The target is secreted effector protein pipB2 from Escherichia.

Target sequence: MIRIDFVTDDVLYLDTDSLIGWDFSGMNLHHAIFDGMCLDGARFNDAHLRNISFITSSLIGADLSSAALMCAWLNHADLTNCNFYQSRPIAADFRHSRLCGADFTAADLRGANFAGTDLQNVCFNGVHYDKRTIWPAAFEPKKRGAVLLD

Starting minibinder sequence: KPKESDFDDVAFTEEEFIEEVKLMIKNGERVAKKYGGEDLEELKSLLAIFISDYKGYVAFVKANQ

The predicted pose of the binder on its target:
């Protein structure tokens, strides 16, 4: 049985000993704390993940497509091959995460923070960002297909 | 309503919005305590900007109804 704590002090118990490939699609997990957990291949597509914490977690190959990720904490997470297609990580914190192979196609990255990341092998086609979005040094989002809003 | 709860133009009441921001700050403080949040003050500054912008929007809508 795995216990998931929330910033609200709510608790969710899952009758499993592994979250690898677990199906969270469409769930309301606002303010949940997944820090340090292995979530490789987990499905979070269409989930409601405002202020969720994935700090130091592994999400290799996880599906976060169409997820609402406003103010999510992804610091130091392993997001290798993660699917962010049409996700909304508005003001999300990606600092020091591993993003090799991640796909942000058509995502809303307004206010997101990518400082300390390597974005060379990441897809940004059709991404929206704004002047609050923080990119790593020398990164040129417009040359990667991202669209500046406002 | 689940879709609108993600701040994609969903109008929270002022009280609901303030509570959401408090939870975001509480999480940032948890992170700072556990992981050594070097940028906690920067996060608080960014959230304060979000609060100011949202309250300005809410106040404008109320004033023009």
């Amino acid at each position: 049985m795995i216990r998931i704590d929330f910033v609200t002090d709510d608790v969710l118990y899952l009758d499993t000993d592994s979250l690898i490939g677990w199906d969270f699609s469409g769930m309301n997990l606002h303010h949940a704390i997944f820090d340090g957990m292995c979530l490789d291949g987990a499905r979070f597509n269409d989930a409601h993940l405002r202020n969720i914490s994935f700090i130091t977690s592994s999400l290799i190959g996880a599906d976060l497509s169409s997820a609402a990720l406003m103010c999510a904490w992804l610091n130091h997470a392993d997001l290798t091959n993660c699917n962010f297609y049409q996700s909304r990580p508005i003001a999300a914190d990606f600092r020091h995460s591993r993003l090799c192979g991640a796909d942000f196609t058509a995502a809303d990255l307004r206010g997101a923070n990518f400082a300390g990341t390597d974005l060379q092998n990441v897809c940004f086609n059709g991404v929206h960002y704004d002047k609050r979005t923080i990119w790593p040094a020398a990164f040129e989002p417009k040359k990667r297909g991202a669209v500046l809003l406002d | 309503k689940p879709k609108e709860s993600d701040f994609d133009d969903v109008a929270f009441t002022e009280e609901e919005f303030i509570e959401e921001v408090k939870l975001m700050i509480k999480n940032g403080e948890r992170v700072a305590k556990k992981y050594g949040g070097e940028d906690l003050e920067e996060l608080k500054s960014l959230l304060a900007i979000f609060i100011s912008d949202y309250k300005g929007y809410v106040a404008f809508v109320k004033a023009n109804q």

All structures and binding effects described here are computed predictions, not experimental findings.

Does N27W + Y35F favour or disfavour binding relative to the starting binder, the first baseline? It is predicted to disfavour it, so neither change is kept. In the binder's first helix, Asn27 hydrogen-bonds to target Asn51, and Tyr35 to target Asp35. Trp27 and Phe35 offer packing but lose those bonds. The binder also shifts, and its Arg30 loses a salt bridge to Asp35. The missing polar contacts probably matter, though the two changes cannot be judged separately.

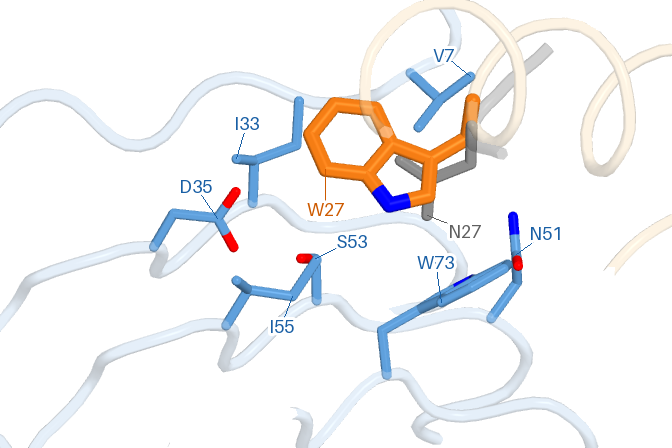
N27W, with the old side chain gray, the new one orange and target residues, including Val7, Asn51 and Trp73, blue. Dashes in these pictures mark polar contacts in a single prediction; only those that persist from model to model count as bonds in the text.

Would S5K + N27L compromise the binder's hold on the target? Yes, it likely would, and the baseline stays. Binder Ser5 is a loop residue with no stable contact, while leucine at 27 cannot form asparagine's side-chain hydrogen bonds. The mutant cannot be placed reliably on the target. Both pairs that replace Asn27 fare worse, which suggests its importance without isolating it.

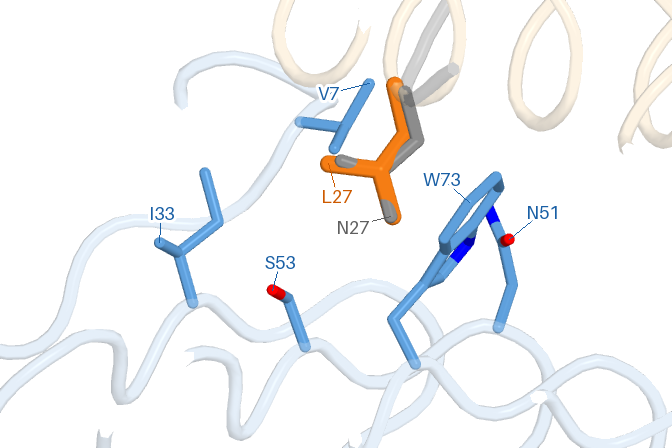
N27L, near target Val7, Asn51 and Ser53.

How does E20D compare with the baseline? It probably matches it and is not kept. Though shorter, aspartate at this first-helix position retains the hydrogen bond to target His31 and the salt bridge to target Arg50, so either acid seems to serve.

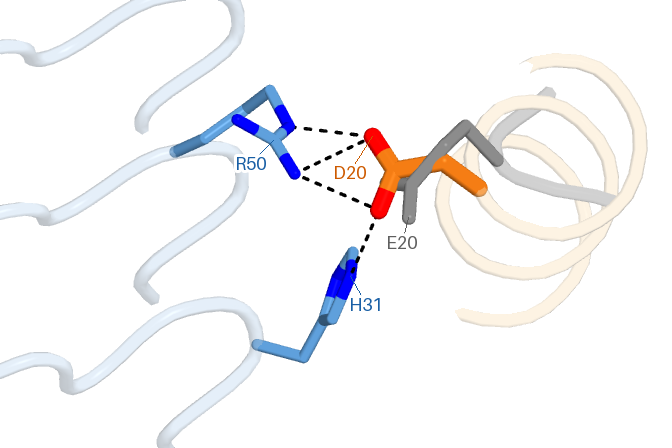
E20D, beside target His31 and Arg50.

Is E42I likely to harm binding? No, it is likely beneficial, and this mutant becomes the baseline. Glu42, in the binder's second helix, has no lasting contact, whereas Ile42 rests against target Trp73, Asp93 and Arg95. A hydrophobic side chain plausibly suits the tryptophan ring and avoids placing an acid near Asp93. Binder Leu46 and Ile49 also gain packing.

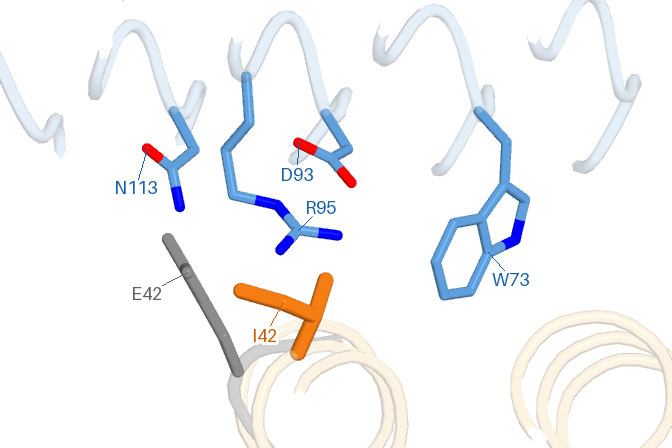
E42I, with the old binder overlaid on the new pose, near target Trp73, Asp93 and Arg95.

Is the G28Q mutant a stronger or weaker binder than the baseline? It is predicted to be weaker and is set aside. Gly28, in the first helix, only grazes target Trp73, while Gln28 lies against it. Added contact need not help: there may be too little room here to fit a long polar side chain comfortably.

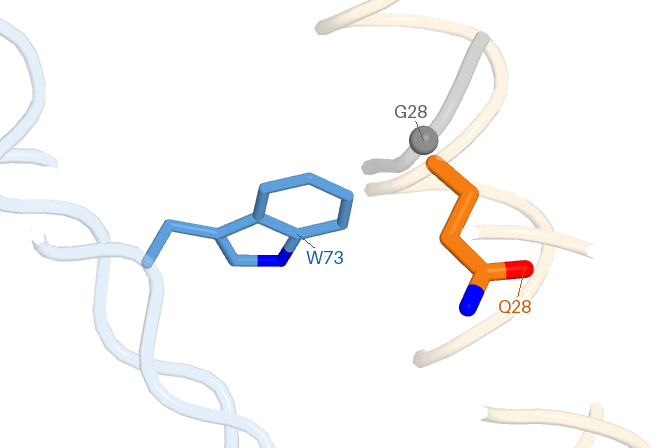
G28Q, beside target Trp73.

Does M24S favour or disfavour binding? It is predicted to disfavour it strongly, so methionine stays. Met24 reaches from the first helix to target Arg50, Asn51 and Cys71, and with serine no dependable binding arrangement emerges. The small polar group probably leaves empty a space that the long nonpolar chain fills.

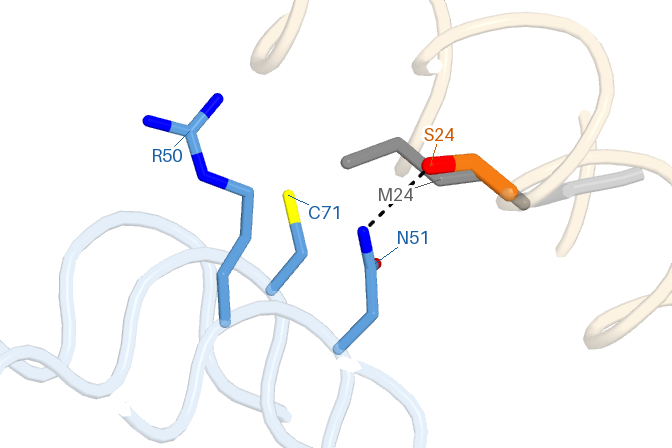
M24S, among target Arg50, Asn51 and Cys71.

Would D8E loosen the binder's hold? That is unlikely; the hold probably stays the same, and so does the baseline. Neither acid at this binder loop position engages the target consistently.

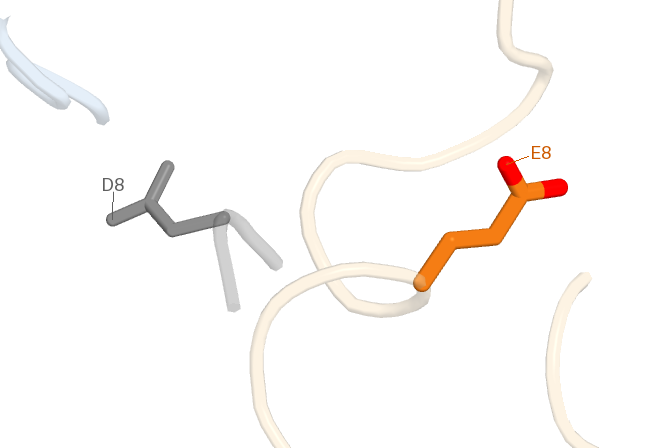
D8E, with the old binder overlaid on the new pose and no target residue close enough to draw.

How does D8A measure up to the baseline? It probably equals it and is not adopted. Alanine, like aspartate, finds no regular partner on the target, so the charge at this loop position appears dispensable.

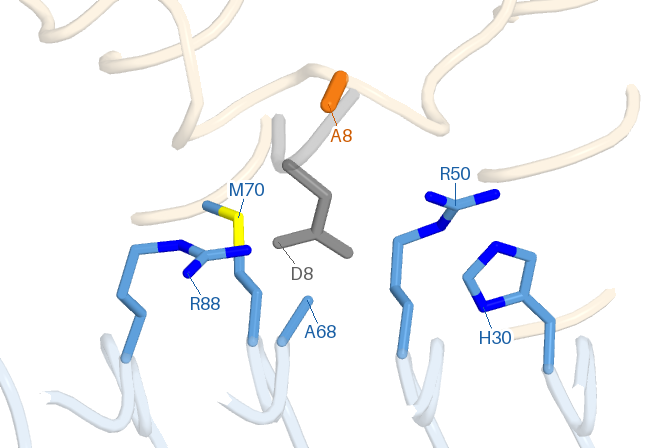
D8A, with target Arg50, Met70 and Arg88.

Is D8Q + D39N likely to be harmful to binding? No, a large benefit is predicted, and both changes join the baseline. In the second helix, Asp39 forms a salt bridge with target Arg95 but sits near the like charge of target Asp93. Neutral Asn39 hydrogen-bonds to Arg95 and leans on target Trp73, plausibly keeping a partner while shedding the repulsion. Binder Gln8 makes no stable contact, so the contacts point toward position 39, although no mutant tests D39N alone.

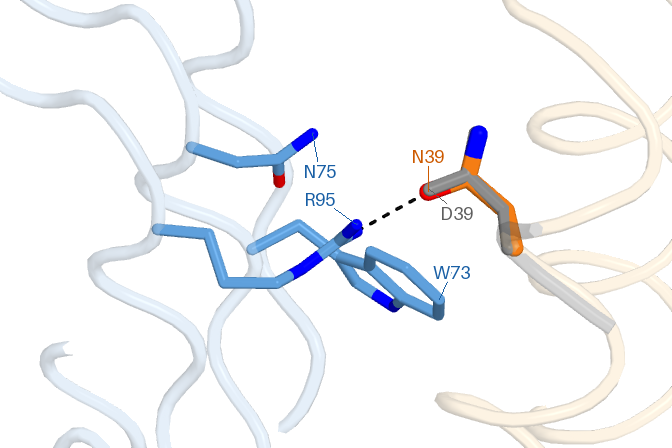
D39N, near target Trp73, Asn75 and Arg95.

Does the E41A mutant bind more strongly or more weakly than the baseline? Neither; it is predicted to be about on par and is not kept. This second-helix position has no persistent target contact with either side chain.

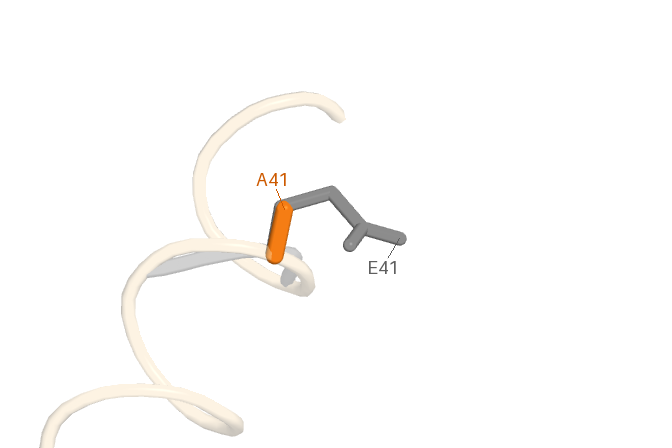
E41A, with no target residue near enough to show.

Does K34E help or hinder binding? Neither, by prediction, and the baseline stands. Lys34, in the first helix, has no fixed partner on the target. Glu34 brings a negative charge near target Asp35 at no evident cost, perhaps because water screens the two acids.

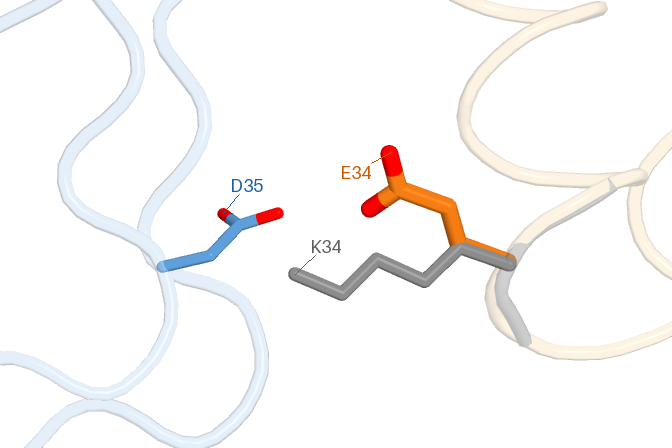
K34E, beside target Asp35.

Would K26E compromise the hold on the target? Probably not; the hold is expected to stay about the same, and the change is not kept. Lys26, in the first helix, forms a salt bridge with target Asp9 and both touches target Val7 and hydrogen-bonds to its backbone. Glu26 merely brushes Val7, so those attractive-looking bonds seem to contribute little overall.

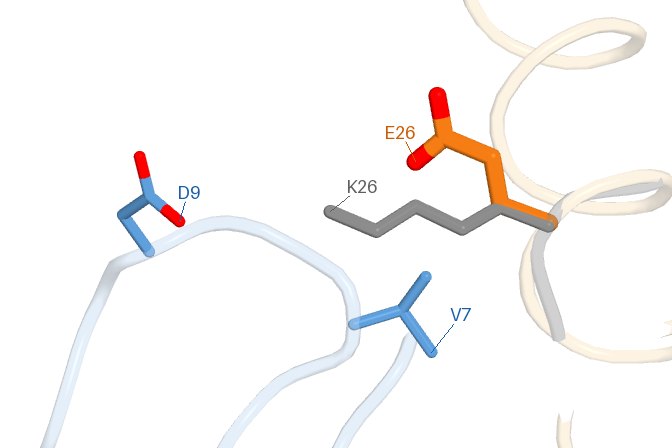
K26E, near target Val7 and Asp9.

How does L46K fare against the baseline? It probably matches it, and leucine stays. Leu46, in the second helix, lies against target Cys71 and Trp73. Lysine preserves that packing and adds hydrogen bonds to the backbone of target Cys71, Ala72 and Ala91. The cost of partly burying a charge may offset these bonds, as may the lost packing of binder Met24 against target Asn51.

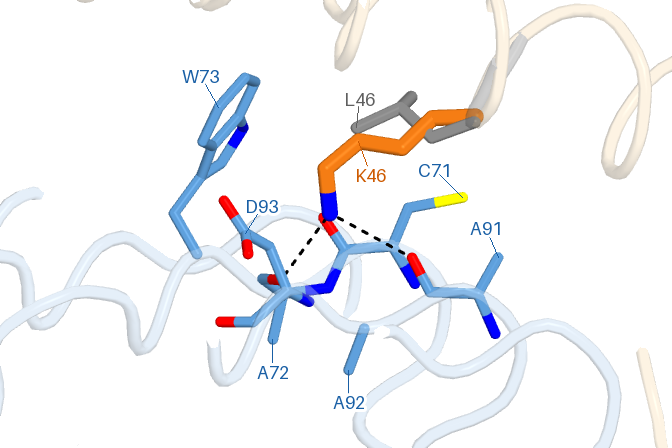
L46K, among target Cys71, Ala72, Trp73 and Ala91.

Is V61K likely to hurt binding? No, it likely helps, and it enters the baseline. Neither valine nor lysine at this second-helix position holds a contact with the target, so direct contacts do not explain the gain. The effect may be indirect: in the binder's loop, Gln8 now settles against target Arg88, and binder Asp9 against target Arg88 and Ile90.

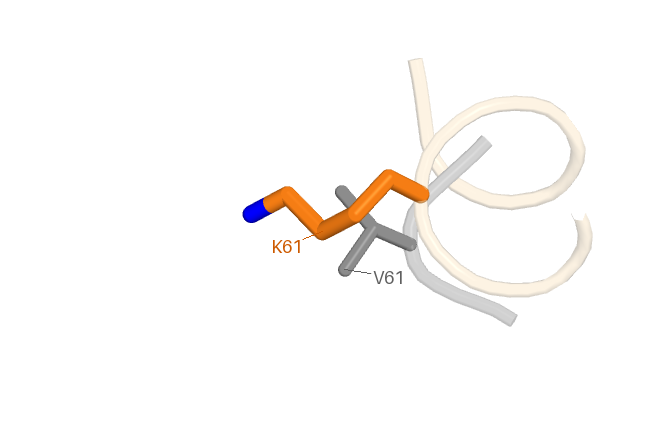
V61K, with no target residue within drawing range.

Is the T13S + V31I mutant a stronger or weaker binder than the baseline? It is predicted to be about level, and neither change is kept. Binder loop position 13 forms no lasting contact before or after. In the first helix, Ile31 meets target Ile55 and Trp73 just as valine does, suggesting that this hydrophobic patch tolerates an extra carbon.

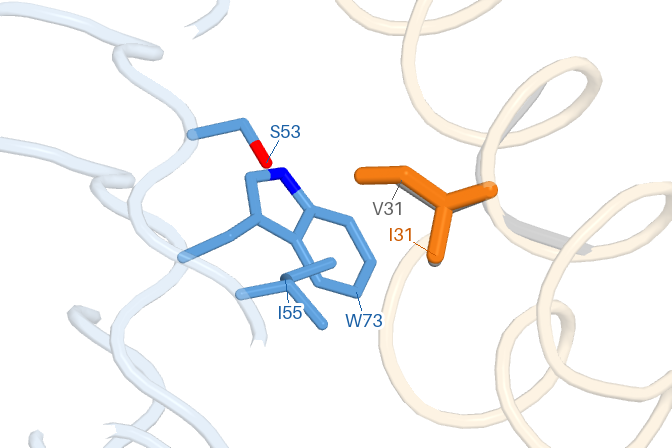
V31I, near target Ser53, Ile55 and Trp73.

Does N39H favour or disfavour binding? Neither, the prediction suggests, so asparagine remains. Binder His39 keeps the packing against target Trp73 and the hydrogen bond to target Arg95, and adds a bond to target Asn75 without clear benefit. This fits a position that prefers an uncharged polar group.

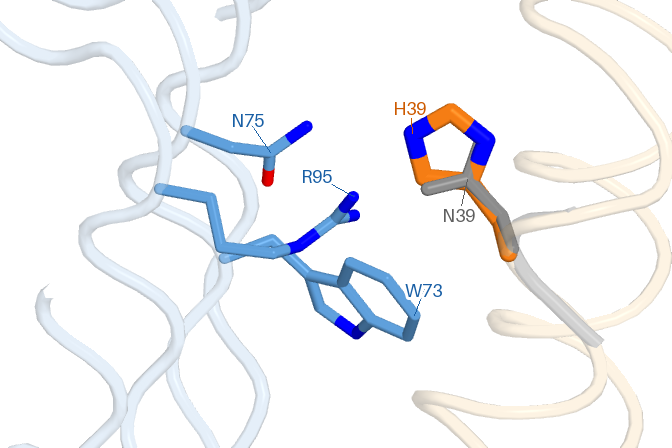
N39H, beside target Trp73, Asn75 and Arg95.

Would D53E weaken the binder's grip? That is unlikely; the grip probably stays as it is, and the baseline is unchanged. Asp53, in the second helix, touches target Met70 and pairs with target Arg132. The longer Glu53 also forms a salt bridge with target Arg110, but its greater flexibility may cancel the gain.

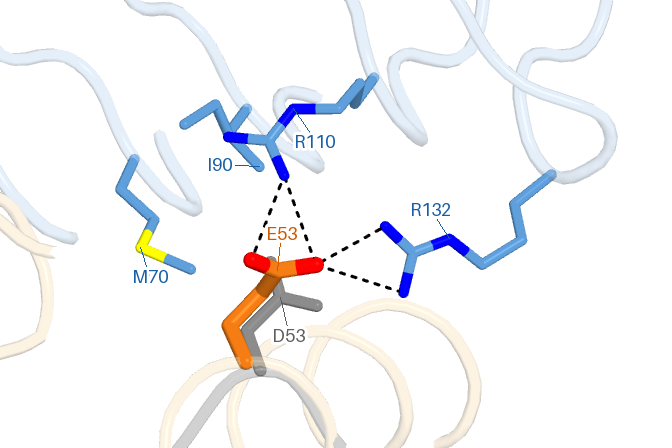
D53E, near target Met70, Arg110 and Arg132.

The best design overall carries D8Q + D39N + E42I + V61K. It is predicted to bind far better than the start, with a confidently modelled interface.

Its sequence is: KPKESDFQDVAFTEEEFIEEVKLMIKNGERVAKKYGGENLEILKSLLAIFISDYKGYVAFKKANQ

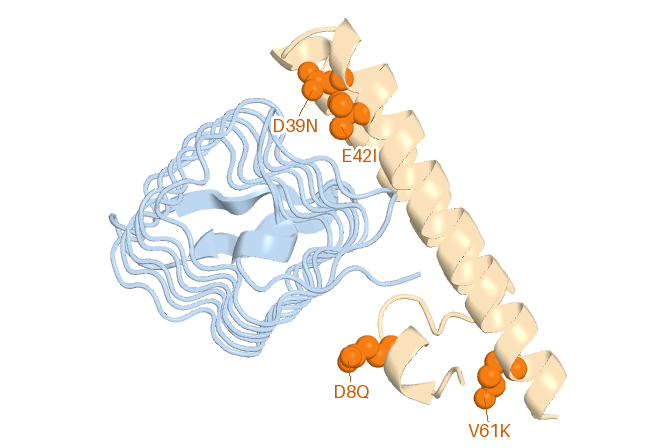
The whole final complex, with the target pale blue, the binder pale orange and side chains that differ from the start as orange spheres.

The predictions favour a binder whose first helix offers a long nonpolar side chain at 24, an acid at 20 for target His31 and Arg50, and valine or isoleucine at 31 for target Ile55 and Trp73. They also appear to favour keeping the hydrogen bonds of binder Asn27 and Tyr35. On the second helix, they favour hydrophobic Ile42 and, apparently, a neutral hydrogen-bonding residue at 39, both facing target Trp73 and Arg95. Position 46 accepts leucine or lysine, position 53 takes either acid, and binder Lys61 is preferred for reasons that remain unclear.

The predictions argue against a small polar residue at 24, against glutamine in place of binder Gly28, and probably against acids at 39 and 42, near target Asp93. Extra hydrogen bonds or salt bridges alone do not reliably improve predicted binding.